Scientist: The target is a SWIM-type domain-containing protein from Planctomycetota: MENVKAPTRTIRLVRPPNADGVGVFCLDIDGKCQFYTFLEIRCEIGGRGFAVHRLGQGELYHVRVGAPENTSCECLGFLRWGRCKHIAGLAALIRKGELPTRL

The starting antibody Fv, numbered sequentially along each chain, is: VH: QVQLVQSGAEVKKPGASVKVSCKASGYTFDKFVINWVRQATGQGLEWMGWINTKGGGTGYAQKFQGRVTMTRNTSISTAYMELSSLRSEDTAVYYCARDDLSEEYESRAYWGQGTTVTVSS VL: QSVLTQPPSVSAAPGQKVTISCSGSSSNIGRADVSWYQQLPGTAPKLLIYDDDERASGIPDRFSGSKSGTSATLGITGLQTGDEADYYCGTIDSSGIPEMVFGGGTKLTVL

Predicted starting complex, target first:
């Protein structure tokens, strides 16, 4: 049992992928928003591939989302812990049905 | 080291278009977005948009929607910003910038040297 | 006009402290991280502060950032003549589709 209340986290699609394929999602942690852009890219090694960056930052991370063996991210958080915000965000949107399934 | 080198100054007439280039070196080009920011003489900074260098998708500031086109050529690590239907208010220094805030790298800003575009009536 | 409001100018003597304010709204500073940039005359802007209060690489600790509600503040202590510059706040505005916005800038004069 924690002595400190865990932060409330929500993930919302704030710009759906449209004609240029770029979407934006918001990671809201206790009212503070981090905005991530994402673009689905071709992925030949399993899972759905995305290029993701945090708006206001520069690095593009290649993210795969799918079965555990097909889920990865280039960021150090994933390499160190096997999880990251980039995967969490995209996976949440896919689970909510907000990103069409890959053809 | 990381460098962004922009094309040279331009003088244009109202109604023309301008295309500014930004050649990147010292890093893997398609791992970072490129932002474009402009600054009129004696004025503040104005964000124009960004380009996803991996896939070419863009996000433009609403003010420039319909007049700006951002592209890139990954084989030569170069980003481009084209602004059409120029008017005197578009006279400014135009910067490309790599957003530097990464949890995994040093938190530094890398800006091009600026490209002066003069639109004279 | 900028959606982020900064004073046009501030001044202080060498060795003193100055603060530069940046006022926004719940659609920007109130929900998104604030960055601060220094622009020395004739140069491109330089990142000072990101994520409200984190110093960029190589920035001395006499530069600090803070945020309260819909306002952000850049603090500079031990002022030096080399600190004369224009200073800009920046954040993300999400009143519509999210986009980056800058304040109008503050000219710092060291007298």
């Amino acid at each position: 049992m924690e002595n400190v209340k865990a932060p409330t986290r929500t993930i919302r699609l704030v710009r759906p992928p449209n004609a240029d394929g770029v979407g934006v999602f918001c990671l809201d942690i206790d009212g503070k928003c981090q905005f991530y852009t994402f673009l689905e890219i071709r992925c030949e090694i399993g899972g759905r591939g995305f290029a993701v960056h945090r708006l206001g930052q520069g690095e593009l991370y290649h993210v795969r989302v799918g079965a555990p063996e097909n889920t990865s991210c280039e960021c150090l958080g994933f390499l160190r812990w096997g999880r990251c915000k980039h995967i969490a965000g995209l996976a949440a949107l896919i689970r909510k049905g907000e990103l069409p399934t890959r053809l | 080291q990381v460098q962004l080198v922009q094309s040279g100054a331009e003088v244009k007439k109202p109604g023309a278009s301008v295309k500014v280039s930004c050649k990147a070196s010292g890093y893997t080009f398609d791992k970072f977005v490129i932002n474009w920011v402009r600054q009129a003489t004696g004025q503040g900074l104005e964000w124009m948009g960004w380009i996803n260098t991996k896939g070419g998708g863009t996000g433009y500031a609403q003010k420039f929607q319909g007049r700006v086109t951002m592209t890139r050529n990954t084989s030569i690590s170069t980003a481009y910003m084209e602004l059409s239907s120029l008017r005197s208010e578009d006279t400014a220094v135009y910067y490309c910038a790599r957003d530097d805030l990464s949890e995994e790298y040093e938190s530094r800003a890398y800006w091009g040297q600026g490209t002066t575009v003069t639109v004279s009536s | 006009q900028s959606v982020l409001t900064q004073p046009p100018s501030v001044s202080a003597a060498p060795g003193q402290k100055v603060t530069i304010s940046c006022s926004g709204s719940s659609s920007n500073i109130g929900r998104a991280d604030v960055s601060w940039y220094q622009q020395l005359p004739g140069t491109a802007p330089k990142l000072l502060i990101y994520d409200d209060d984190e110093r960029a690489s190589g920035i001395p600790d006499r530069f600090s950032g803070s945020k309260s509600g819909t306002s952000a503040t850049l603090g500079i202590t031990g002022l030096q003549t080399g600190d004369e510059a224009d200073y800009y706040c920046g954040t993300i505005d999400s009143s519509g589709i999210p986009e980056m916005v800058f304040g109008g800038g503050t000219k710092l004069t060291v007298l």

Every structure and every effect on binding here is computed rather than measured.

Take L:I92V in CDR-L3, with L: marking the antibody's light chain, H: its heavy chain, and no prefix the target. The isoleucine rests against F35 and L55. Good idea or bad idea for binding?

Colleague: Neither, really. Predicted binding holds steady, so the starting design remains the current lead. Valine reaches the same residues, suggesting that this hydrophobic patch accepts a slightly smaller side chain.

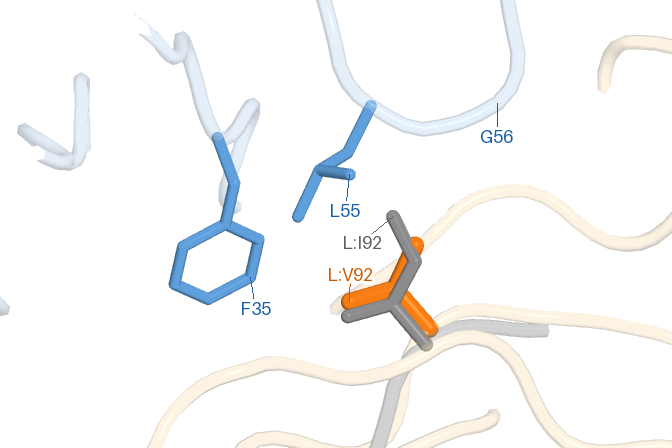
L:I92V is shown with the old side chain in gray, the new one in orange, and target residues F35, L55 and G56 in blue. These views use one predicted model apiece and draw its polar contacts as dashes; the text goes by what most predictions agree on, which may be fewer bonds.

Scientist: In CDR-H2, H:G56 only grazes L39. Tell me if H:G56T compromises binding.

Colleague: No, binding is predicted to stay intact. Threonine brushes D20 and L39, probably too lightly to matter.

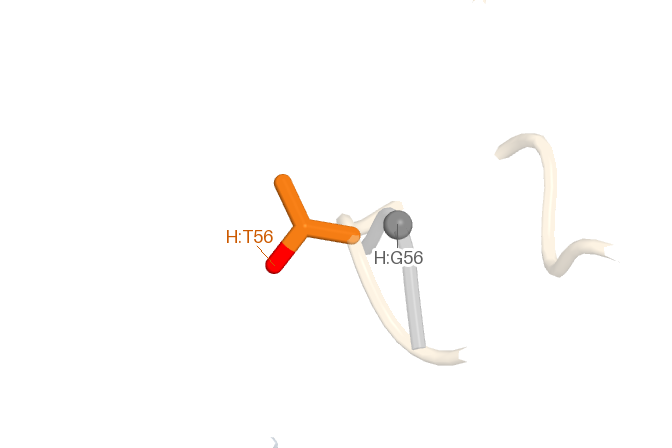
H:G56T is shown with no target residue near enough to draw.

Scientist: H:F32 in CDR-H1 lies against the target loop at G58 and E59. True or false: the H:F32K variant would outperform the current lead.

Colleague: False, the two are expected to tie. Lysine gives up G58 but stays against E59 and forms a salt bridge with it, while H:K54 gains contact with H62. These gains may offset the loss of the ring.

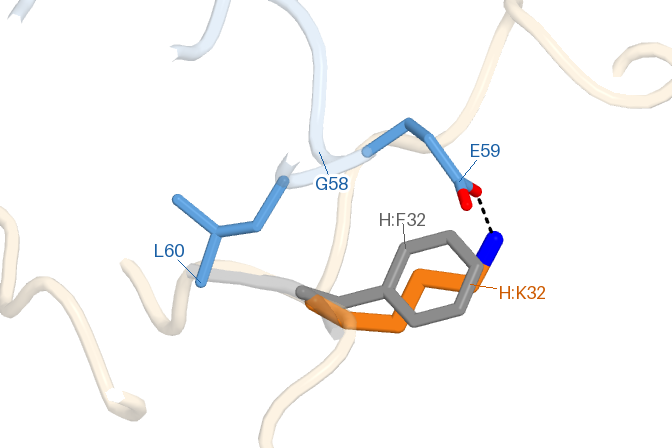
H:F32K is shown with target residues G58, E59 and L60.

Scientist: H:D100 in CDR-H3 makes only glancing contact with G58. Is H:D100S a good idea or a bad one?

Colleague: Good idea. Predicted affinity rises sharply, and this variant becomes the current lead. Serine hydrogen-bonds to E59. The change also removes a negative charge beside that glutamate, so relief of repulsion is a likely contributor.

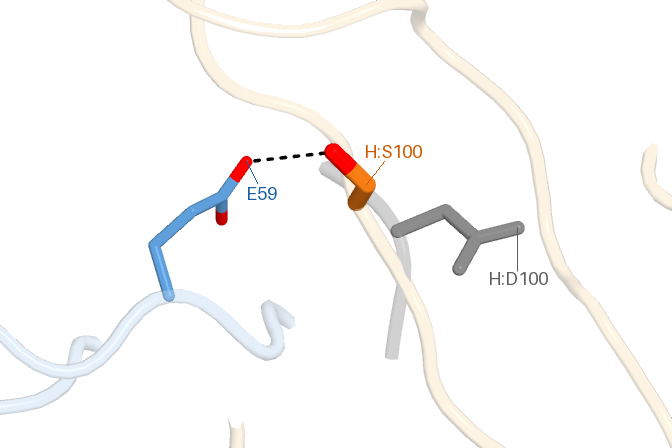
H:D100S is shown with target residue E59.

Scientist: L:I97 in CDR-L3 leans on R15. Tell me if L:I97Y compromises binding.

Colleague: No, modelled binding is about the same, and the change is not kept. Tyrosine touches V24 as well as R15, and L:G96 gains a backbone hydrogen bond to R15. However, H:D99 loses its backbone hydrogen bond with G58, so the effects may cancel.

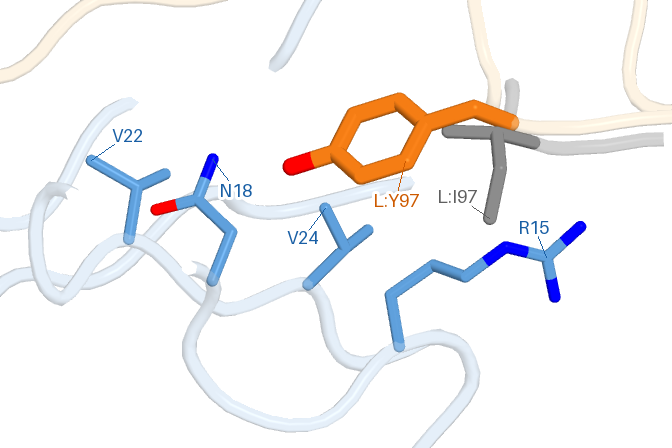
L:I97Y is shown with target residues R15, N18, V22 and V24.

Scientist: H:D99 in CDR-H3 sits against Q57, besides making that backbone bond with G58. True or false: H:D99Y would outperform the current lead.

Colleague: True, it is predicted to bind better, and it is carried forward with H:D100S. Tyrosine still meets Q57, but the G58 bond goes, as does a backbone hydrogen bond from H:T58 to D20. The contacts don't explain the gain. Shedding another negative charge near the loop that carries E59 might.

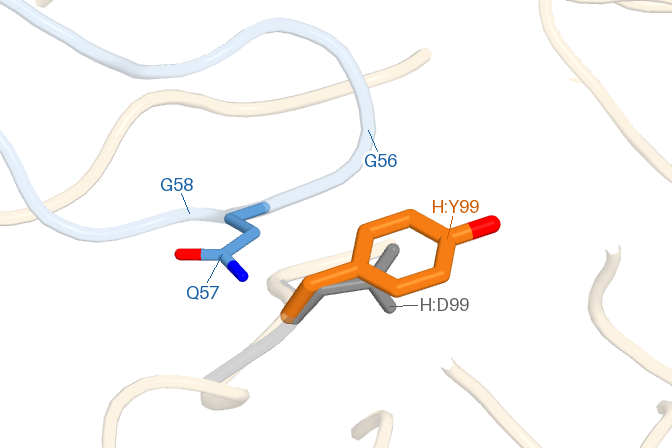
H:D99Y is shown with target residues G56, Q57 and G58.

Scientist: Back to H:F32, whose ring lies against G58 and E59. H:F32V: good idea or bad idea?

Colleague: Bad idea; predicted binding drops steeply, so phenylalanine stays. Valine keeps G58 but no longer reaches E59, and H:S102 and H:Y105 lose contacts with that glutamate too. Since lysine reaches E59 and is tolerated, the position seems to need length more than aromaticity.

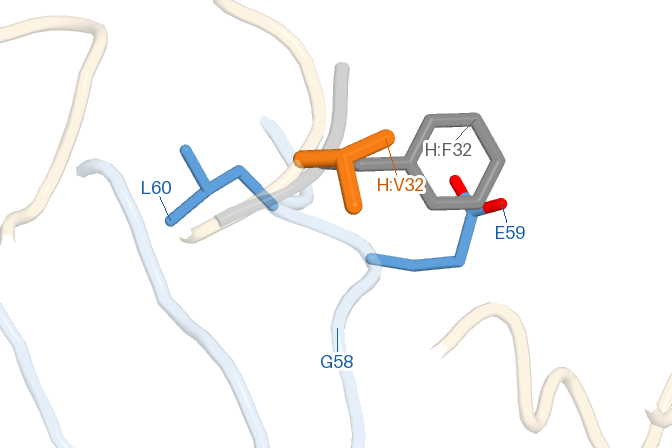
H:F32V is shown with target residues G58, E59 and L60.

Scientist: H:W50 in CDR-H2 covers V22, T37, H53 and L55. Tell me if H:W50G compromises binding.

Colleague: No, computed binding is intact, though without a gain the tryptophan stays. Glycine has no steady contact with the target, and H:V33 stops pressing against G58. New hydrogen bonds from H:T58 to N18 and D20 may compensate, but the contacts don't fully explain why so large a side chain is dispensable.

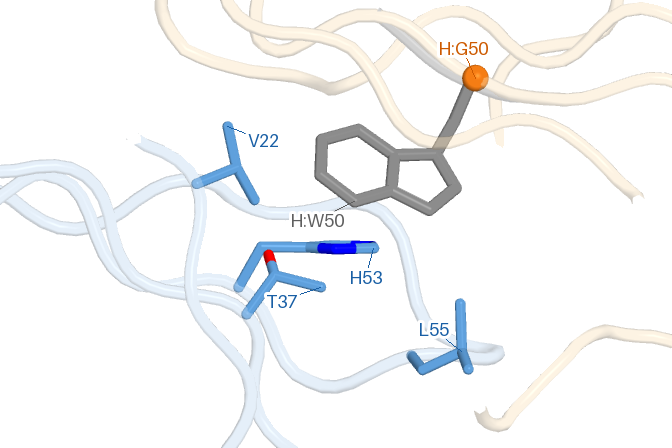
H:W50G is shown with target residues V22, T37, H53 and L55.

Scientist: H:S102 in CDR-H3 nestles against E59, hydrogen-bonding to it through both backbone and side chain, and also bonds to Y61. True or false: H:S102F would outperform the current lead.

Colleague: False, it is expected to underperform, and it is set aside. Phenylalanine rests on Q57 and Y61, but the serine's hydrogen bonds vanish, and H:L101 and H:Y105 also let go of E59. A bulky ring with no hydroxyl probably disrupts the polar arrangement around that carboxylate.

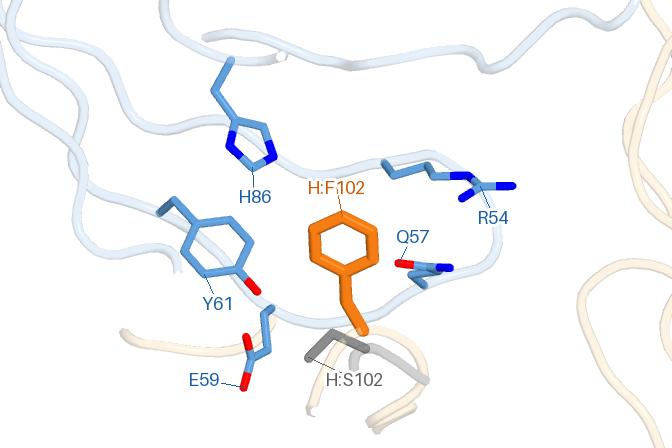
H:S102F is shown with target residues including Q57, E59 and Y61.

Scientist: L:D33 in CDR-L1 forms salt bridges with K32 and R54. Is L:D33F a good or bad idea for binding?

Colleague: Neither, really. Binding is predicted to hold steady. Phenylalanine trades the salt bridges for contact with K32 and Q34, while H:T58 gains hydrogen bonds to D20. Charged groups pay a price for leaving water, so those bridges may be worth little more than what replaces them.

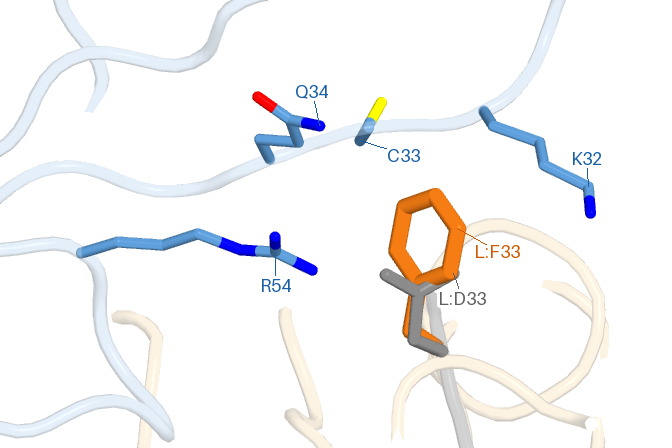
L:D33F is shown with target residues K32, C33, Q34 and R54.

Scientist: H:G55 in CDR-H2 just skims L39. Tell me if H:G55E compromises binding.

Colleague: It doesn't; it strengthens predicted binding and joins the current lead. Glutamate lies along L39, I41 and H62 and hydrogen-bonds to the histidine. H:K54 shifts from A51 to H62, and H:N52 loses L39. The likely benefit is that glutamate's carbon stem covers hydrophobic surface beyond glycine's reach while its tip finds a polar partner. H:S100 also loses its hydrogen bond to E59, which hints that the serine's value lies more in replacing an aspartate.

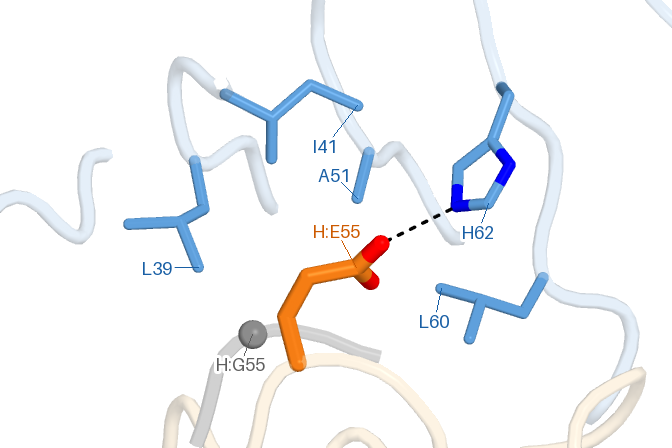
H:G55E is shown with target residues including L39, I41 and H62.

Scientist: H:F32 still meets G58 and E59. True or false: the H:F32Y variant would outperform the current lead.

Colleague: False, the prediction is a tie. Tyrosine keeps the same neighbors, although H:E104 loses its contacts with Y61 and C75. That fits the idea that a side chain here needs to reach E59.

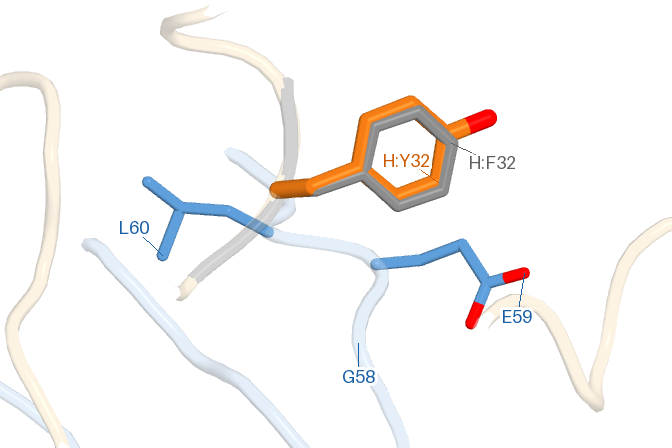
H:F32Y is shown with target residues G58, E59 and L60.

Scientist: H:T58 in CDR-H2 has only faint contact with D20 and V22. H:T58F: good idea or bad idea?

Colleague: Neither. Modelled binding hardly moves. Phenylalanine merely grazes V22, so the larger side chain apparently finds little surface to bury.

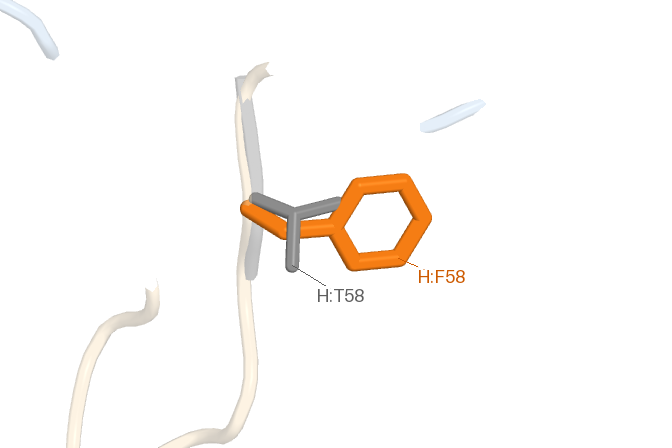
H:T58F is shown with no target residue near enough to draw.

Scientist: H:Y99 in CDR-H3 rests against Q57. Tell me if H:Y99T compromises binding.

Colleague: No, predicted binding is intact, and tyrosine stays in the current lead. Threonine keeps Q57 and restores the backbone bond with G58, while H:K31 loses its salt bridge to E74 and H:V33 loses contact with L60. With such different neutral residues tying, the earlier gain probably comes from removing aspartate rather than adding a ring.

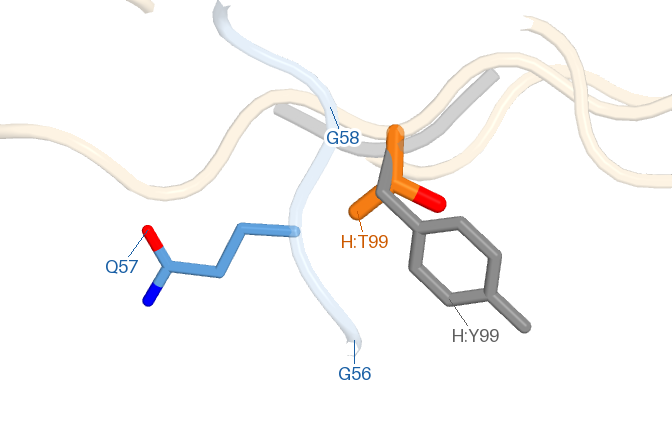
H:Y99T is shown with target residues G56, Q57 and G58.

Scientist: L:R31 in CDR-L1 touches C33 and pairs with it backbone to backbone, but sits near the similarly charged R12. True or false: L:R31K would outperform the current lead.

Colleague: False, the two are computed to tie. Lysine preserves the C33 contacts and the positive charge near R12, so it presumably offers the target much the same chemistry.

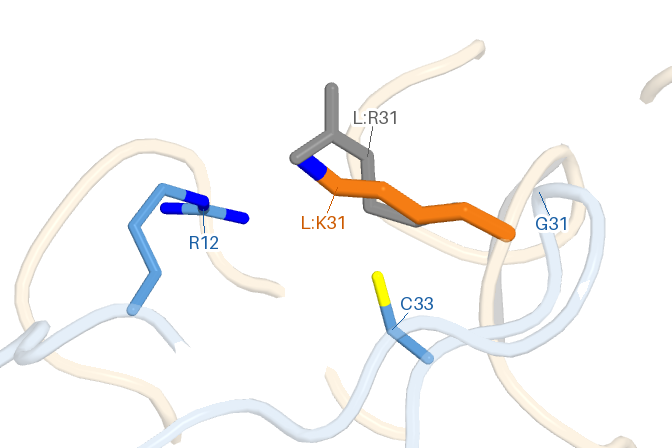
L:R31K is shown with target residues R12, G31 and C33.

Scientist: L:R31D reverses the charge of that same arginine, next to C33 and R12. Good idea or bad idea?

Colleague: Neither, really. Expected binding holds steady. Aspartate ends the like-charge pairing, forms no salt bridge with R12, and keeps the C33 contacts. The backbone bond, which all three residues make, seems more relevant here than charge.

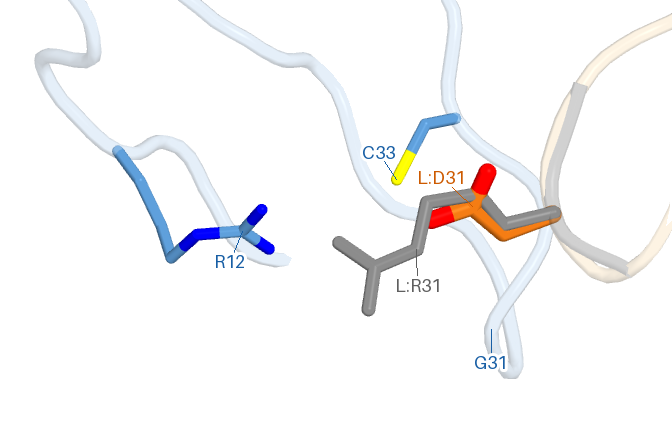
L:R31D is shown with target residues R12, G31 and C33.

Scientist: H:E104 in CDR-H3 lies against Y61, C75 and L76, hydrogen-bonding to Y61 and the L76 backbone. Tell me if H:E104D compromises binding.

Colleague: No, binding is predicted to be about the same, so glutamate stays. The shorter aspartate fits less closely against Y61 and C75, but it still touches L76 and keeps the hydrogen bonds, which appears to be enough.

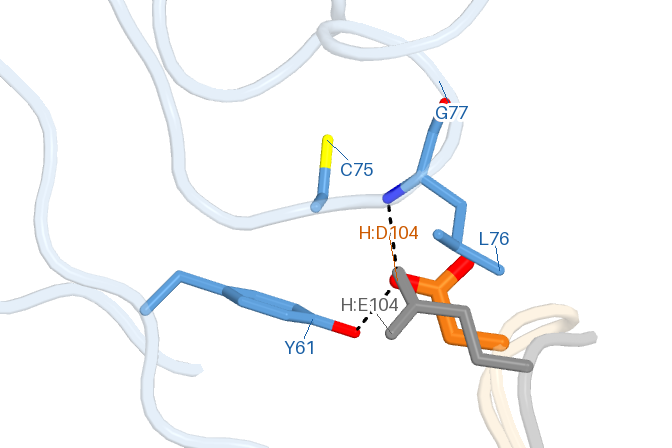
H:E104D is shown with target residues Y61, C75, L76 and G77.

Scientist: Which design comes out best overall?

Colleague: The one carrying H:G55E+H:D99Y+H:D100S. It is predicted to bind far better than the start, and its interface is modelled with confidence. Its sequence is: VH: QVQLVQSGAEVKKPGASVKVSCKASGYTFDKFVINWVRQATGQGLEWMGWINTKEGGTGYAQKFQGRVTMTRNTSISTAYMELSSLRSEDTAVYYCARYSLSEEYESRAYWGQGTTVTVSS VL: QSVLTQPPSVSAAPGQKVTISCSGSSSNIGRADVSWYQQLPGTAPKLLIYDDDERASGIPDRFSGSKSGTSATLGITGLQTGDEADYYCGTIDSSGIPEMVFGGGTKLTVL

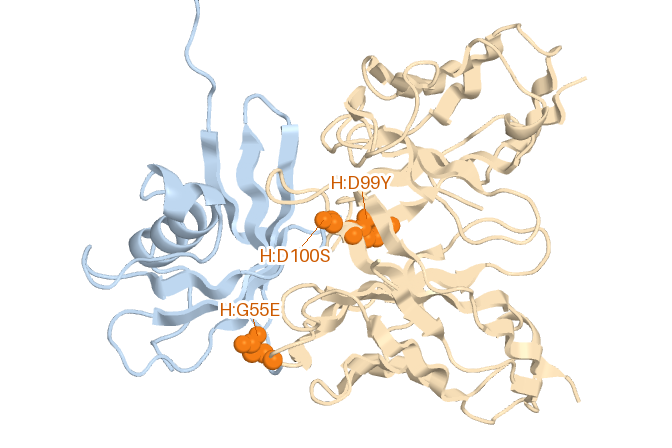
The whole final complex is shown with the target in pale blue, the binder in pale orange, and side chains that differ from the start as orange spheres.

Scientist: So what does this target want from a binder?

Colleague: The predictions chiefly favor a heavy chain suited to the target loop from Q57 to L60, especially E59. That means a side chain at H:32 long enough to reach the glutamate, such as phenylalanine, tyrosine or lysine, and a small hydrogen-bonding residue like serine at H:102. They also favor neutral residues nearby, with tyrosine or threonine at H:99 and serine at H:100. Acidic residues can suit other sites, as glutamate does at H:55, where it spans L39 and I41 and bonds to H62. At H:104, either glutamate or aspartate serves.

The light chain meets K32 and R54 with acidic residues and F35 and L55 with hydrophobic ones, but none of its changes clearly shifts predicted binding. Nor does removing the tryptophan at H:50 or adding bulk at H:56 or H:58, though each is tolerated singly and combinations might differ. The predictions favor avoiding aspartate at H:99 or H:100, a short residue like valine at H:32, and a bulky ring at H:102.